Side chain choices for a minibinder against an antitoxin

The surface this binder covers lies in the C-terminal half of the target, an antitoxin. It runs along one helix, across a short loop and onto a second helix near the end of the chain, with hydrophobic and charged residues mixed along the way.

Target sequence: MRVELVTTLKRQATKILADLHISKEPVLITEHGQPSAYLVDVDDYEFMQQRMAILEGVARGEQAIKNGNTFSNQDAKDKMSKWLK

The binder has 64 residues in three helices, and its starting sequence is: SEEERDKKIFGEFLKIVKEFDKKKGKSKEDKKEFVEKFIKLLNKTKASEKLGTRMLYIAEDFLN

Backbone model:
């Protein structure tokens, strides 16, 4: 993870953003030696939100599996058929 | 192994979900395309029932 001072961000914002979007490595911004904010690539941020939704679906699926409520692949296809109409 | 096969299948499924999630509006046609790709994946592979159940719940969250 890259660490940059807020003063460096003020001076070199365009370069830091360009490097961020290329490398995808988050940048920790510090103020007075303290962590203050993270800069993250916008596409990576959106992907992290998508991953949260996927994890919620996984958790619901895992709960169903624990309860013995699994679906065969044919059952899954049958449940999806309503969206093919 | 089953675990390794399932991991690969899940990776392909997530690509399908990512493509669908990027679409604005999520039209009826977008949902149909997503479901067609998911069914095609299920037909081409031997996903375990546990993996199939996980994928089904994820798909429903994105479709509803």
């Amino acid at each position: 993870m890259r660490v940059e001072l807020v003063t460096t961000l003020k001076r070199q914002a365009t370069k830091i953003l360009a490097d961020l979007h290329i490398s995808k490595e988050p940048v920790l911004i510090t103020e007075h030696g303290q962590p203050s904010a993270y800069l993250v690539d916008v596409d990576d941020y959106e992907f992290m939100q998508q991953r949260m939704a996927i994890l919620e679906g996984v958790a619901r699926g895992e709960q169903a599996i624990k309860n013995g409520n699994t679906f065969s692949n044919q059952d899954a296809k049958d449940k999806m058929s309503k969206w093919l109409k | 192994s089953e675990e390794e096969r399932d991991k690969k299948i899940f990776g392909e499924f997530l690509k399908i979900v990512k493509e669908f999630d990027k679409k604005k509006g999520k039209s009826k046609e977008d949902k149909k395309e997503f479901v067609e790709k998911f069914i095609k994946l299920l037909n081409k592979t031997k996903a375990s029932e546990k993996l199939g159940t996980r994928m089904l719940y994820i798909a429903e969250d994105f479709l509803n």

All structures and binding changes here come from a model's predictions for each variant, not from measurements. Each round makes one mutation in the parent, meaning the best design up to that point.

1. The round makes the mutation Y57→R in binder helix 3, and the predicted outcome is a decline in binding. In the parent, the tyrosine lies against target R60, G61, A64 and F71, and its backbone hydrogen bonds to R60. The arginine variant cannot be placed on the target with confidence, so there are no new contacts to read. Repulsion from target R60 is conceivable, but that is only a guess. The parent stays.

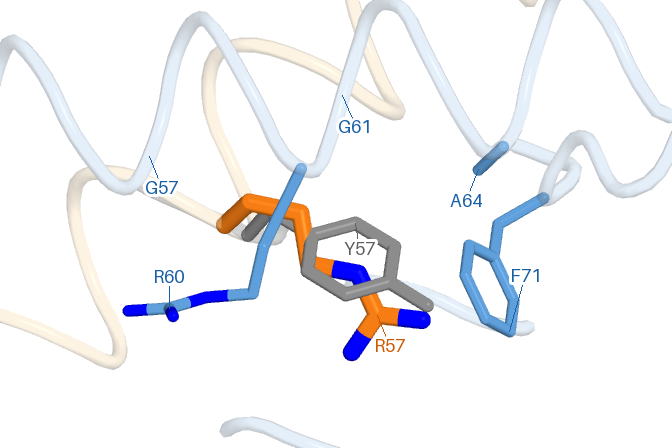
Y57→R beside target R60, G61, A64 and F71, with the old side chain in gray, the new one in orange and target residues in blue. Dashes in these pictures mark polar contacts in a single prediction; the text counts only contacts that most of the models share.

2. If T53→L goes ahead, the parent is expected to remain the better binder. This helix 3 threonine touches target I65 and T70 and hydrogen bonds to the backbone of F71, in the loop between the target's helices. The model finds no reliable arrangement for the variant. Leucine is larger and has no hydroxyl, so crowding, loss of the hydrogen bond or both could be responsible. Threonine is retained.

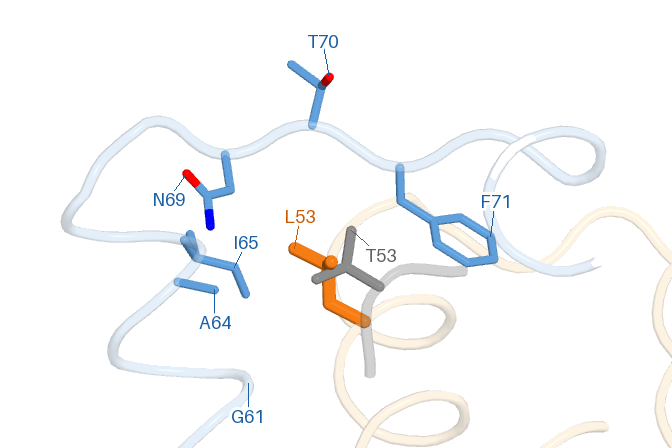
T53→L, shown with target I65, N69, T70 and F71.

3. The Y57→K variant gives no predicted gain and no loss. Lysine still lies against target R60 and G61 but gives up the tyrosine's contacts with A64 and F71. Nearby, binder T53 picks up packing against target F71, while binder I58 loses target V58. The aromatic ring therefore looks dispensable, and since lysine is also positive, charge alone cannot account for the arginine result. With a tie, the parent stands.

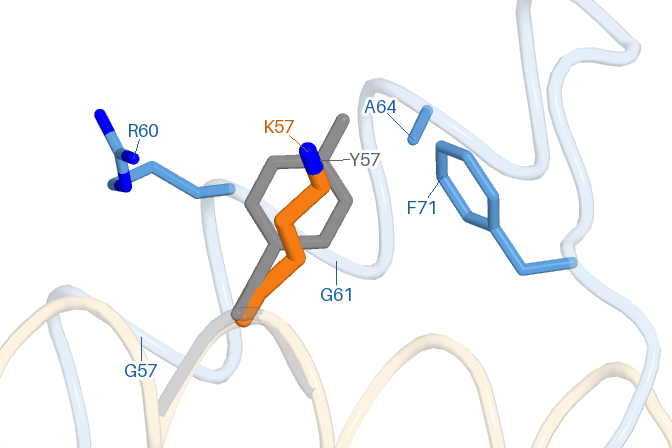
Y57→K among target G57, R60, G61, A64 and F71.

4. Carrying V35→M, the binder is predicted to bind worse than the parent. The valine projects from binder helix 2 into a hydrophobic cluster made of target M80, W83 and L84. Methionine is also nonpolar, but it is longer and more flexible, and may fit poorly where a compact branched side chain sits. The modelled complex is too uncertain to confirm this, and the mutation is left behind.

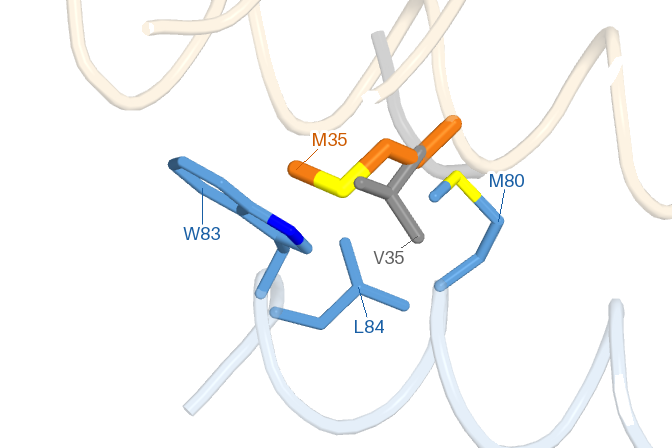
V35→M facing target M80, W83 and L84.

5. The R54→I variant is built from the parent and is, by prediction, much the stronger binder. The arginine on helix 3 forms a salt bridge with target E62 and rests against I65. Isoleucine gives up E62, keeps I65 and adds target V58 and G61, while binder T53 gains packing against target F71. A glycine leaves a hollow on a helix face, and this one is flanked by aliphatic residues. Covering it with a nonpolar side chain is probably worth more than a salt bridge that competes with water. This variant becomes the parent.

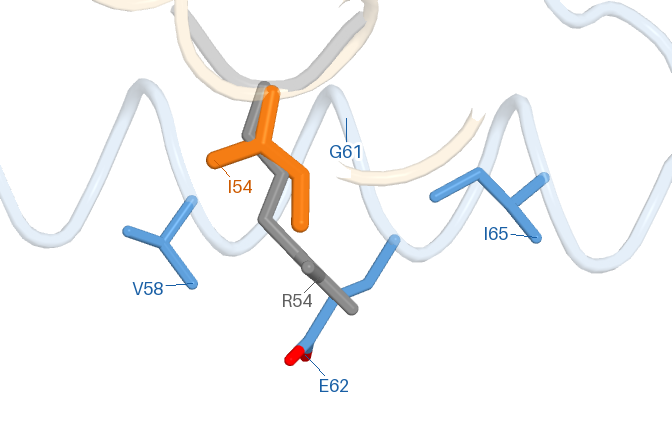
R54→I against target V58, G61, E62 and I65.

6. Compared with the new parent, the L63→I variant is judged equivalent in computed binding. Near the end of binder helix 3, either side chain contacts target M80 and W83. The two are isomers, and this patch seems to accept either branching pattern. The backbone hydrogen bond from binder Y57 to target R60 disappears at no evident cost. Leucine stays.

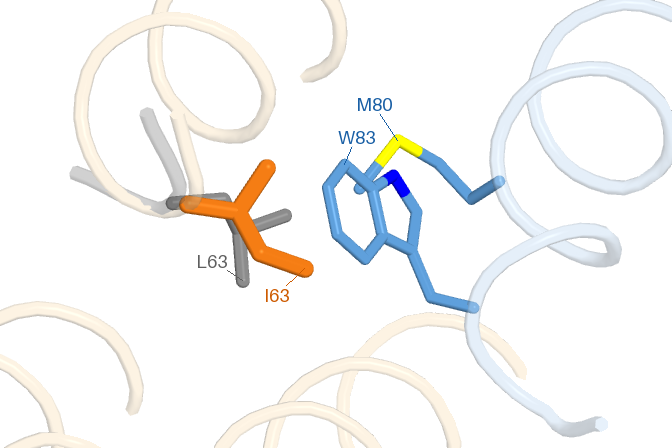
L63→I next to target M80 and W83.

7. The binder receives F62→V, and the result is a decline in predicted binding. Phenylalanine reaches from helix 3 to target A53 and I54, whereas valine only grazes target Q50 and A53. Binder E49 gains a hydrogen bond to target T70 and binder A59 meets target M80, but these do not make up the difference. Valine is probably too short to cover this nonpolar patch, so the parent keeps its ring.

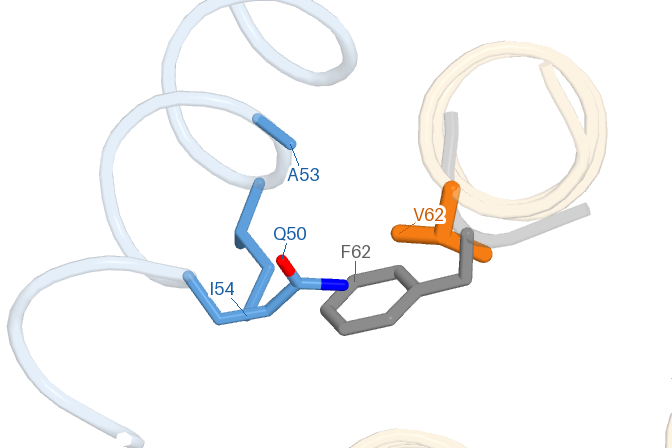
F62→V with target Q50, A53 and I54.

8. If K50→L is made, the parent remains the better binder in the model. Both the lysine and the leucine, early in binder helix 3, lean on target I65, and no other contact changes. Pairing leucine with an isoleucine looks chemically reasonable, and the contacts do not explain the loss. Lysine is kept.

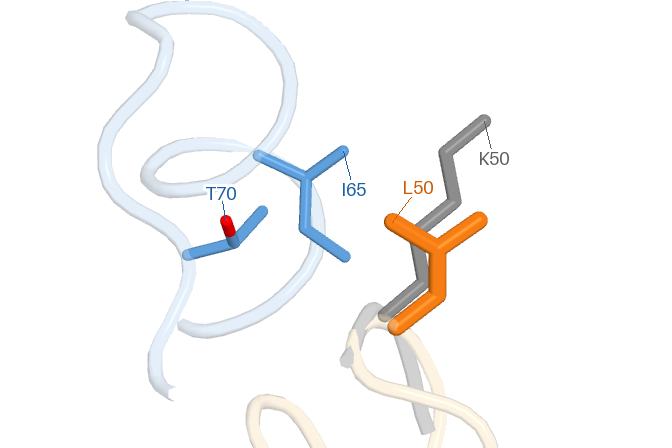
K50→L near target I65 and T70.

9. The G52→I variant is a keeper, predicted to bind the target better. The glycine in binder helix 3 hardly reaches target N73, while isoleucine settles against S72 and N73, where the target's loop runs into the following helix. Binder L42 adds a backbone hydrogen bond to target N73, and binder E49 now touches target F71. Hydrogen bonds are lost from binder D21, Y57 and D61, to target Q50, R60 and the G57 backbone respectively. Filling empty space apparently outweighs them, and replacing a flexible glycine may also steady the helix. The parent now carries R54→I and G52→I.

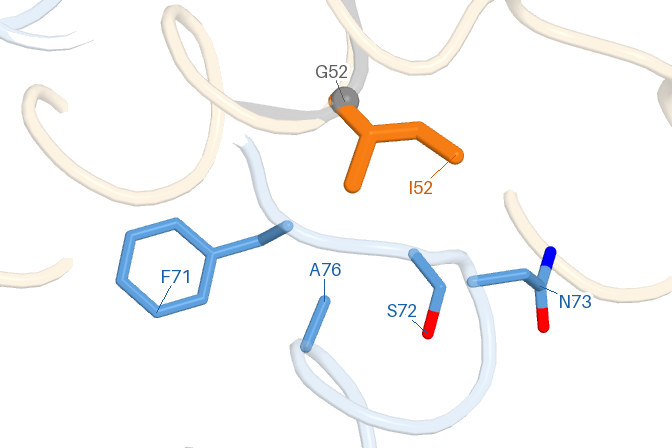
G52→I alongside target F71, S72, N73 and A76.

10. With T53→F, the binder is expected to bind far worse than the parent. The threonine is tucked against target I65, T70 and F71 and still hydrogen bonds to the F71 backbone. As with leucine, no trustworthy complex emerges. Both replacements add bulk and remove the hydroxyl, which suggests a tight site suited to a small polar residue, though neither separates size from hydrogen bonding. The mutation is dropped.

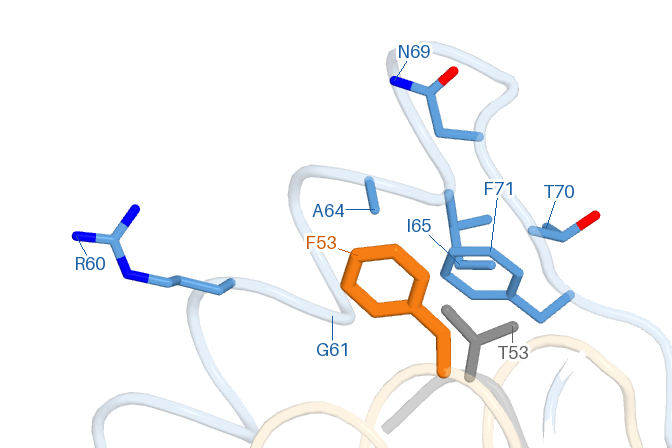
T53→F amid target G61, A64, I65, T70 and F71.

11. Made from the same parent, the I58→Y variant is predicted to be much the weaker binder. The helix 3 isoleucine sits on target I54 and G57. Tyrosine contacts target A53 and I54 instead, and its neighbours suffer: binder Y57 loses target G57 and R60, and binder F62 loses target A53. The target's glycine should let the helices approach closely, and a large ring there plausibly disturbs that fit. Isoleucine stays.

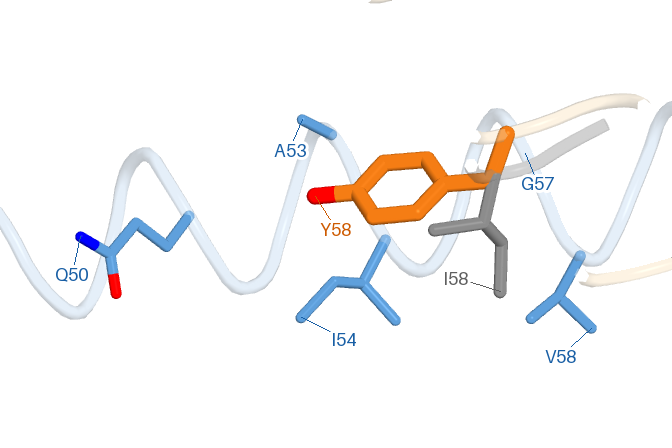
I58→Y opposite target A53, I54, G57 and V58.

12. Set against the parent, the K31→L variant comes out equivalent in predicted binding. This helix 2 position rests on target W83 with either side chain, perhaps because the methylene groups of lysine already give the indole the nonpolar contact it needs. Binder D21 regains its hydrogen bond to target Q50, and binder E36 and I39 reach target L84 and M80 respectively. The extra contacts bring no advantage, and the mutation is not carried forward.

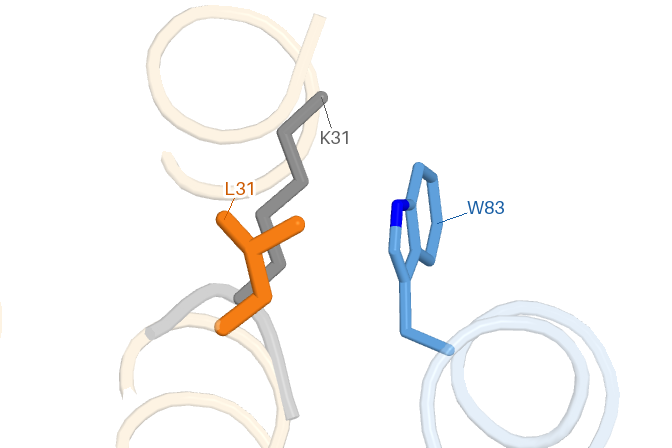
K31→L beside target W83.

13. The mutation F10→Y is made in binder helix 1, and predicted binding does not change. Phenylalanine only brushes target V58, and tyrosine is similarly distant from target I54 and V58. Elsewhere, binder I52 meets target F71 and binder D61 hydrogen bonds to the backbone of target G57. The position seems too peripheral for an added hydroxyl to matter, and the parent is unchanged.

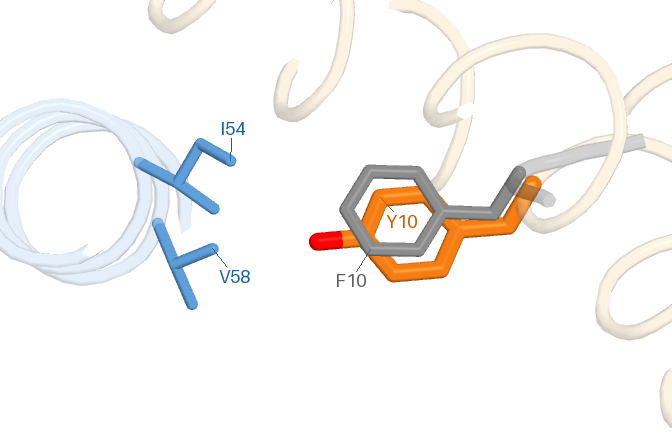
F10→Y, shown with target I54 and V58.

14. If K32→R goes in, the variant is expected to match the parent. Either side chain lies against target L84 from binder helix 2, as one might expect when a long, positively charged residue replaces another. Binder D21 gains the hydrogen bond to target Q50, while binder K28 loses its bond to the backbone of target K85. These shifts may offset each other or simply matter little. Lysine remains.

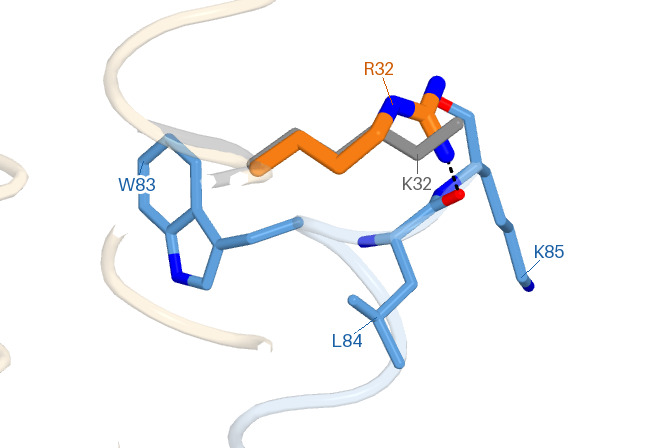
K32→R by target W83, L84 and K85.

15. The E49→H variant brings neither gain nor loss in modelled binding. At the start of binder helix 3, glutamate and histidine both touch target F71 and S72, so the negative charge appears unnecessary for this contact with the loop. The hydrogen bond from binder D21 to target Q50 shows up again, and binder I52 contacts target F71, without shifting the outcome. The parent keeps glutamate.

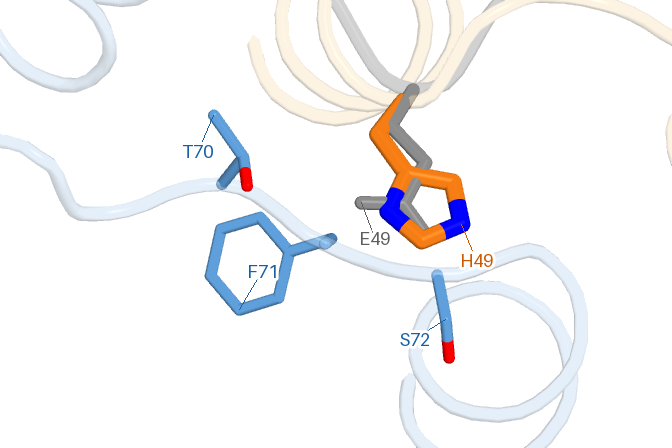
E49→H along target T70, F71 and S72.

16. Carrying D61→M, the binder is predicted to bind better than the parent. The aspartate, late in helix 3, forms a salt bridge with target R60. Methionine instead lies across target A53, E56 and R60. Glutamate and arginine have hydrocarbon stems below their charged tips, and together with the alanine these likely make a good surface for a long, flexible nonpolar side chain. Binder I52 and I58 also gain contact with target F71 and V58 respectively, and binder D21 hydrogen bonds to target Q50. The mutation joins the parent.

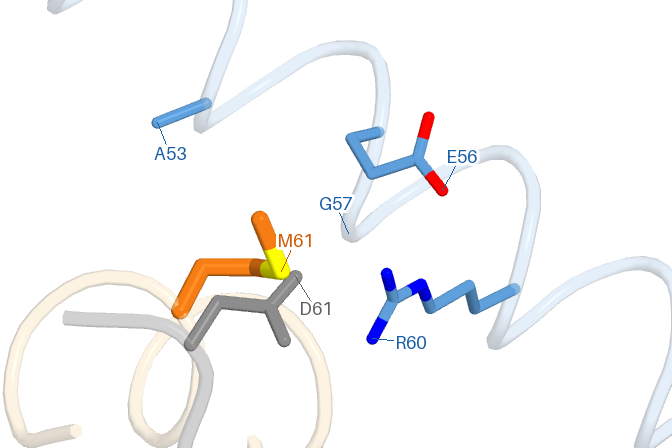
D61→M with target A53, E56, G57 and R60.

17. The I58→W variant, built on this updated parent, is computed to be a far weaker binder. Isoleucine contacts target I54, G57 and V58. Tryptophan keeps target I54 and G57 and even hydrogen bonds to that I54's backbone, but it loses V58. Binder Y57 comes away from target G57, binder F62 loses target Q50, and binder D21 no longer hydrogen bonds to Q50. Together with the tyrosine result, this suggests too little room for a large aromatic, even one that adds a hydrogen bond. The mutation is discarded.

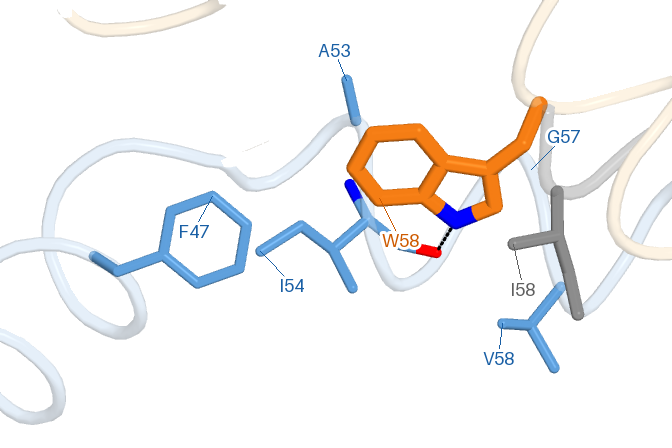
I58→W among target F47, A53, I54, G57 and V58.

18. Weighed against the parent, the Y57→Q variant is judged equivalent in predicted binding. Glutamine preserves the tyrosine's contacts with target G57, R60 and G61 and gives up only A64. As with lysine on the starting design, a flexible side chain seems able to stand in for the ring. Why arginine fares worse remains unexplained by the contacts. Tyrosine stays.

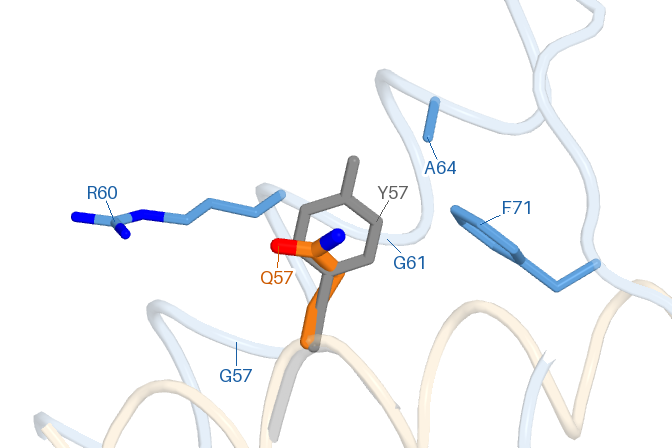
Y57→Q near target G57, R60, G61 and A64.

The best design overall is the round 16 variant, which carries G52→I, R54→I and D61→M, all on helix 3. It is predicted to bind far better than the starting design, and its interface is modelled with confidence.

Its sequence is: SEEERDKKIFGEFLKIVKEFDKKKGKSKEDKKEFVEKFIKLLNKTKASEKLITIMLYIAEMFLN

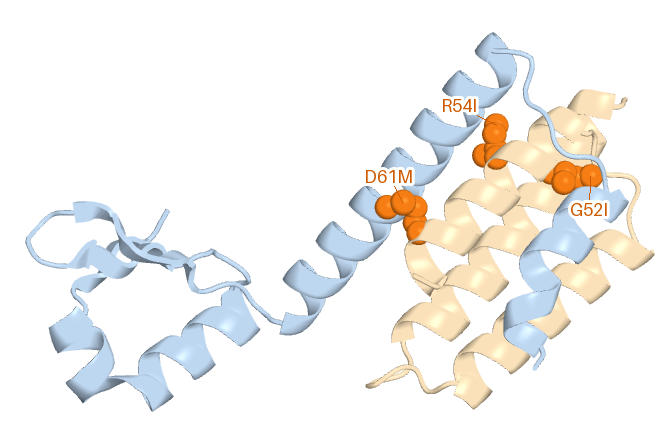
The whole final complex, with the target in pale blue, the binder in pale orange and the side chains that differ from the start as orange spheres.

Against this target, the predictions favor a binder helix that lays well-sized nonpolar side chains along the target's helix from A53 to I65. The largest gain comes from isoleucine at binder position 54, over target V58, G61 and I65. Methionine suits binder position 61, and at both sites nonpolar packing is preferred to a salt bridge. Binder position 58 does best with isoleucine against target G57, while position 62 favors the reach of phenylalanine.

At the target's loop, the predictions favor threonine at binder position 53, hydrogen bonded to the backbone of target F71, and isoleucine over glycine at position 52. Against target M80, W83 and L84, they favor compact valine at binder position 35, with either leucine or isoleucine at 63. Binder positions 10, 31, 32 and 49 tolerate the replacements tried without benefit, and 57 accepts tyrosine, lysine or glutamine.

The binder changes to avoid, going by the predictions, are above all large aromatics at 53 and 58, followed by leucine at 50 or 53, methionine at 35, valine at 62 and arginine at 57. Added hydrophobicity appears to help only where the side chain's size and shape suit the surface beneath it.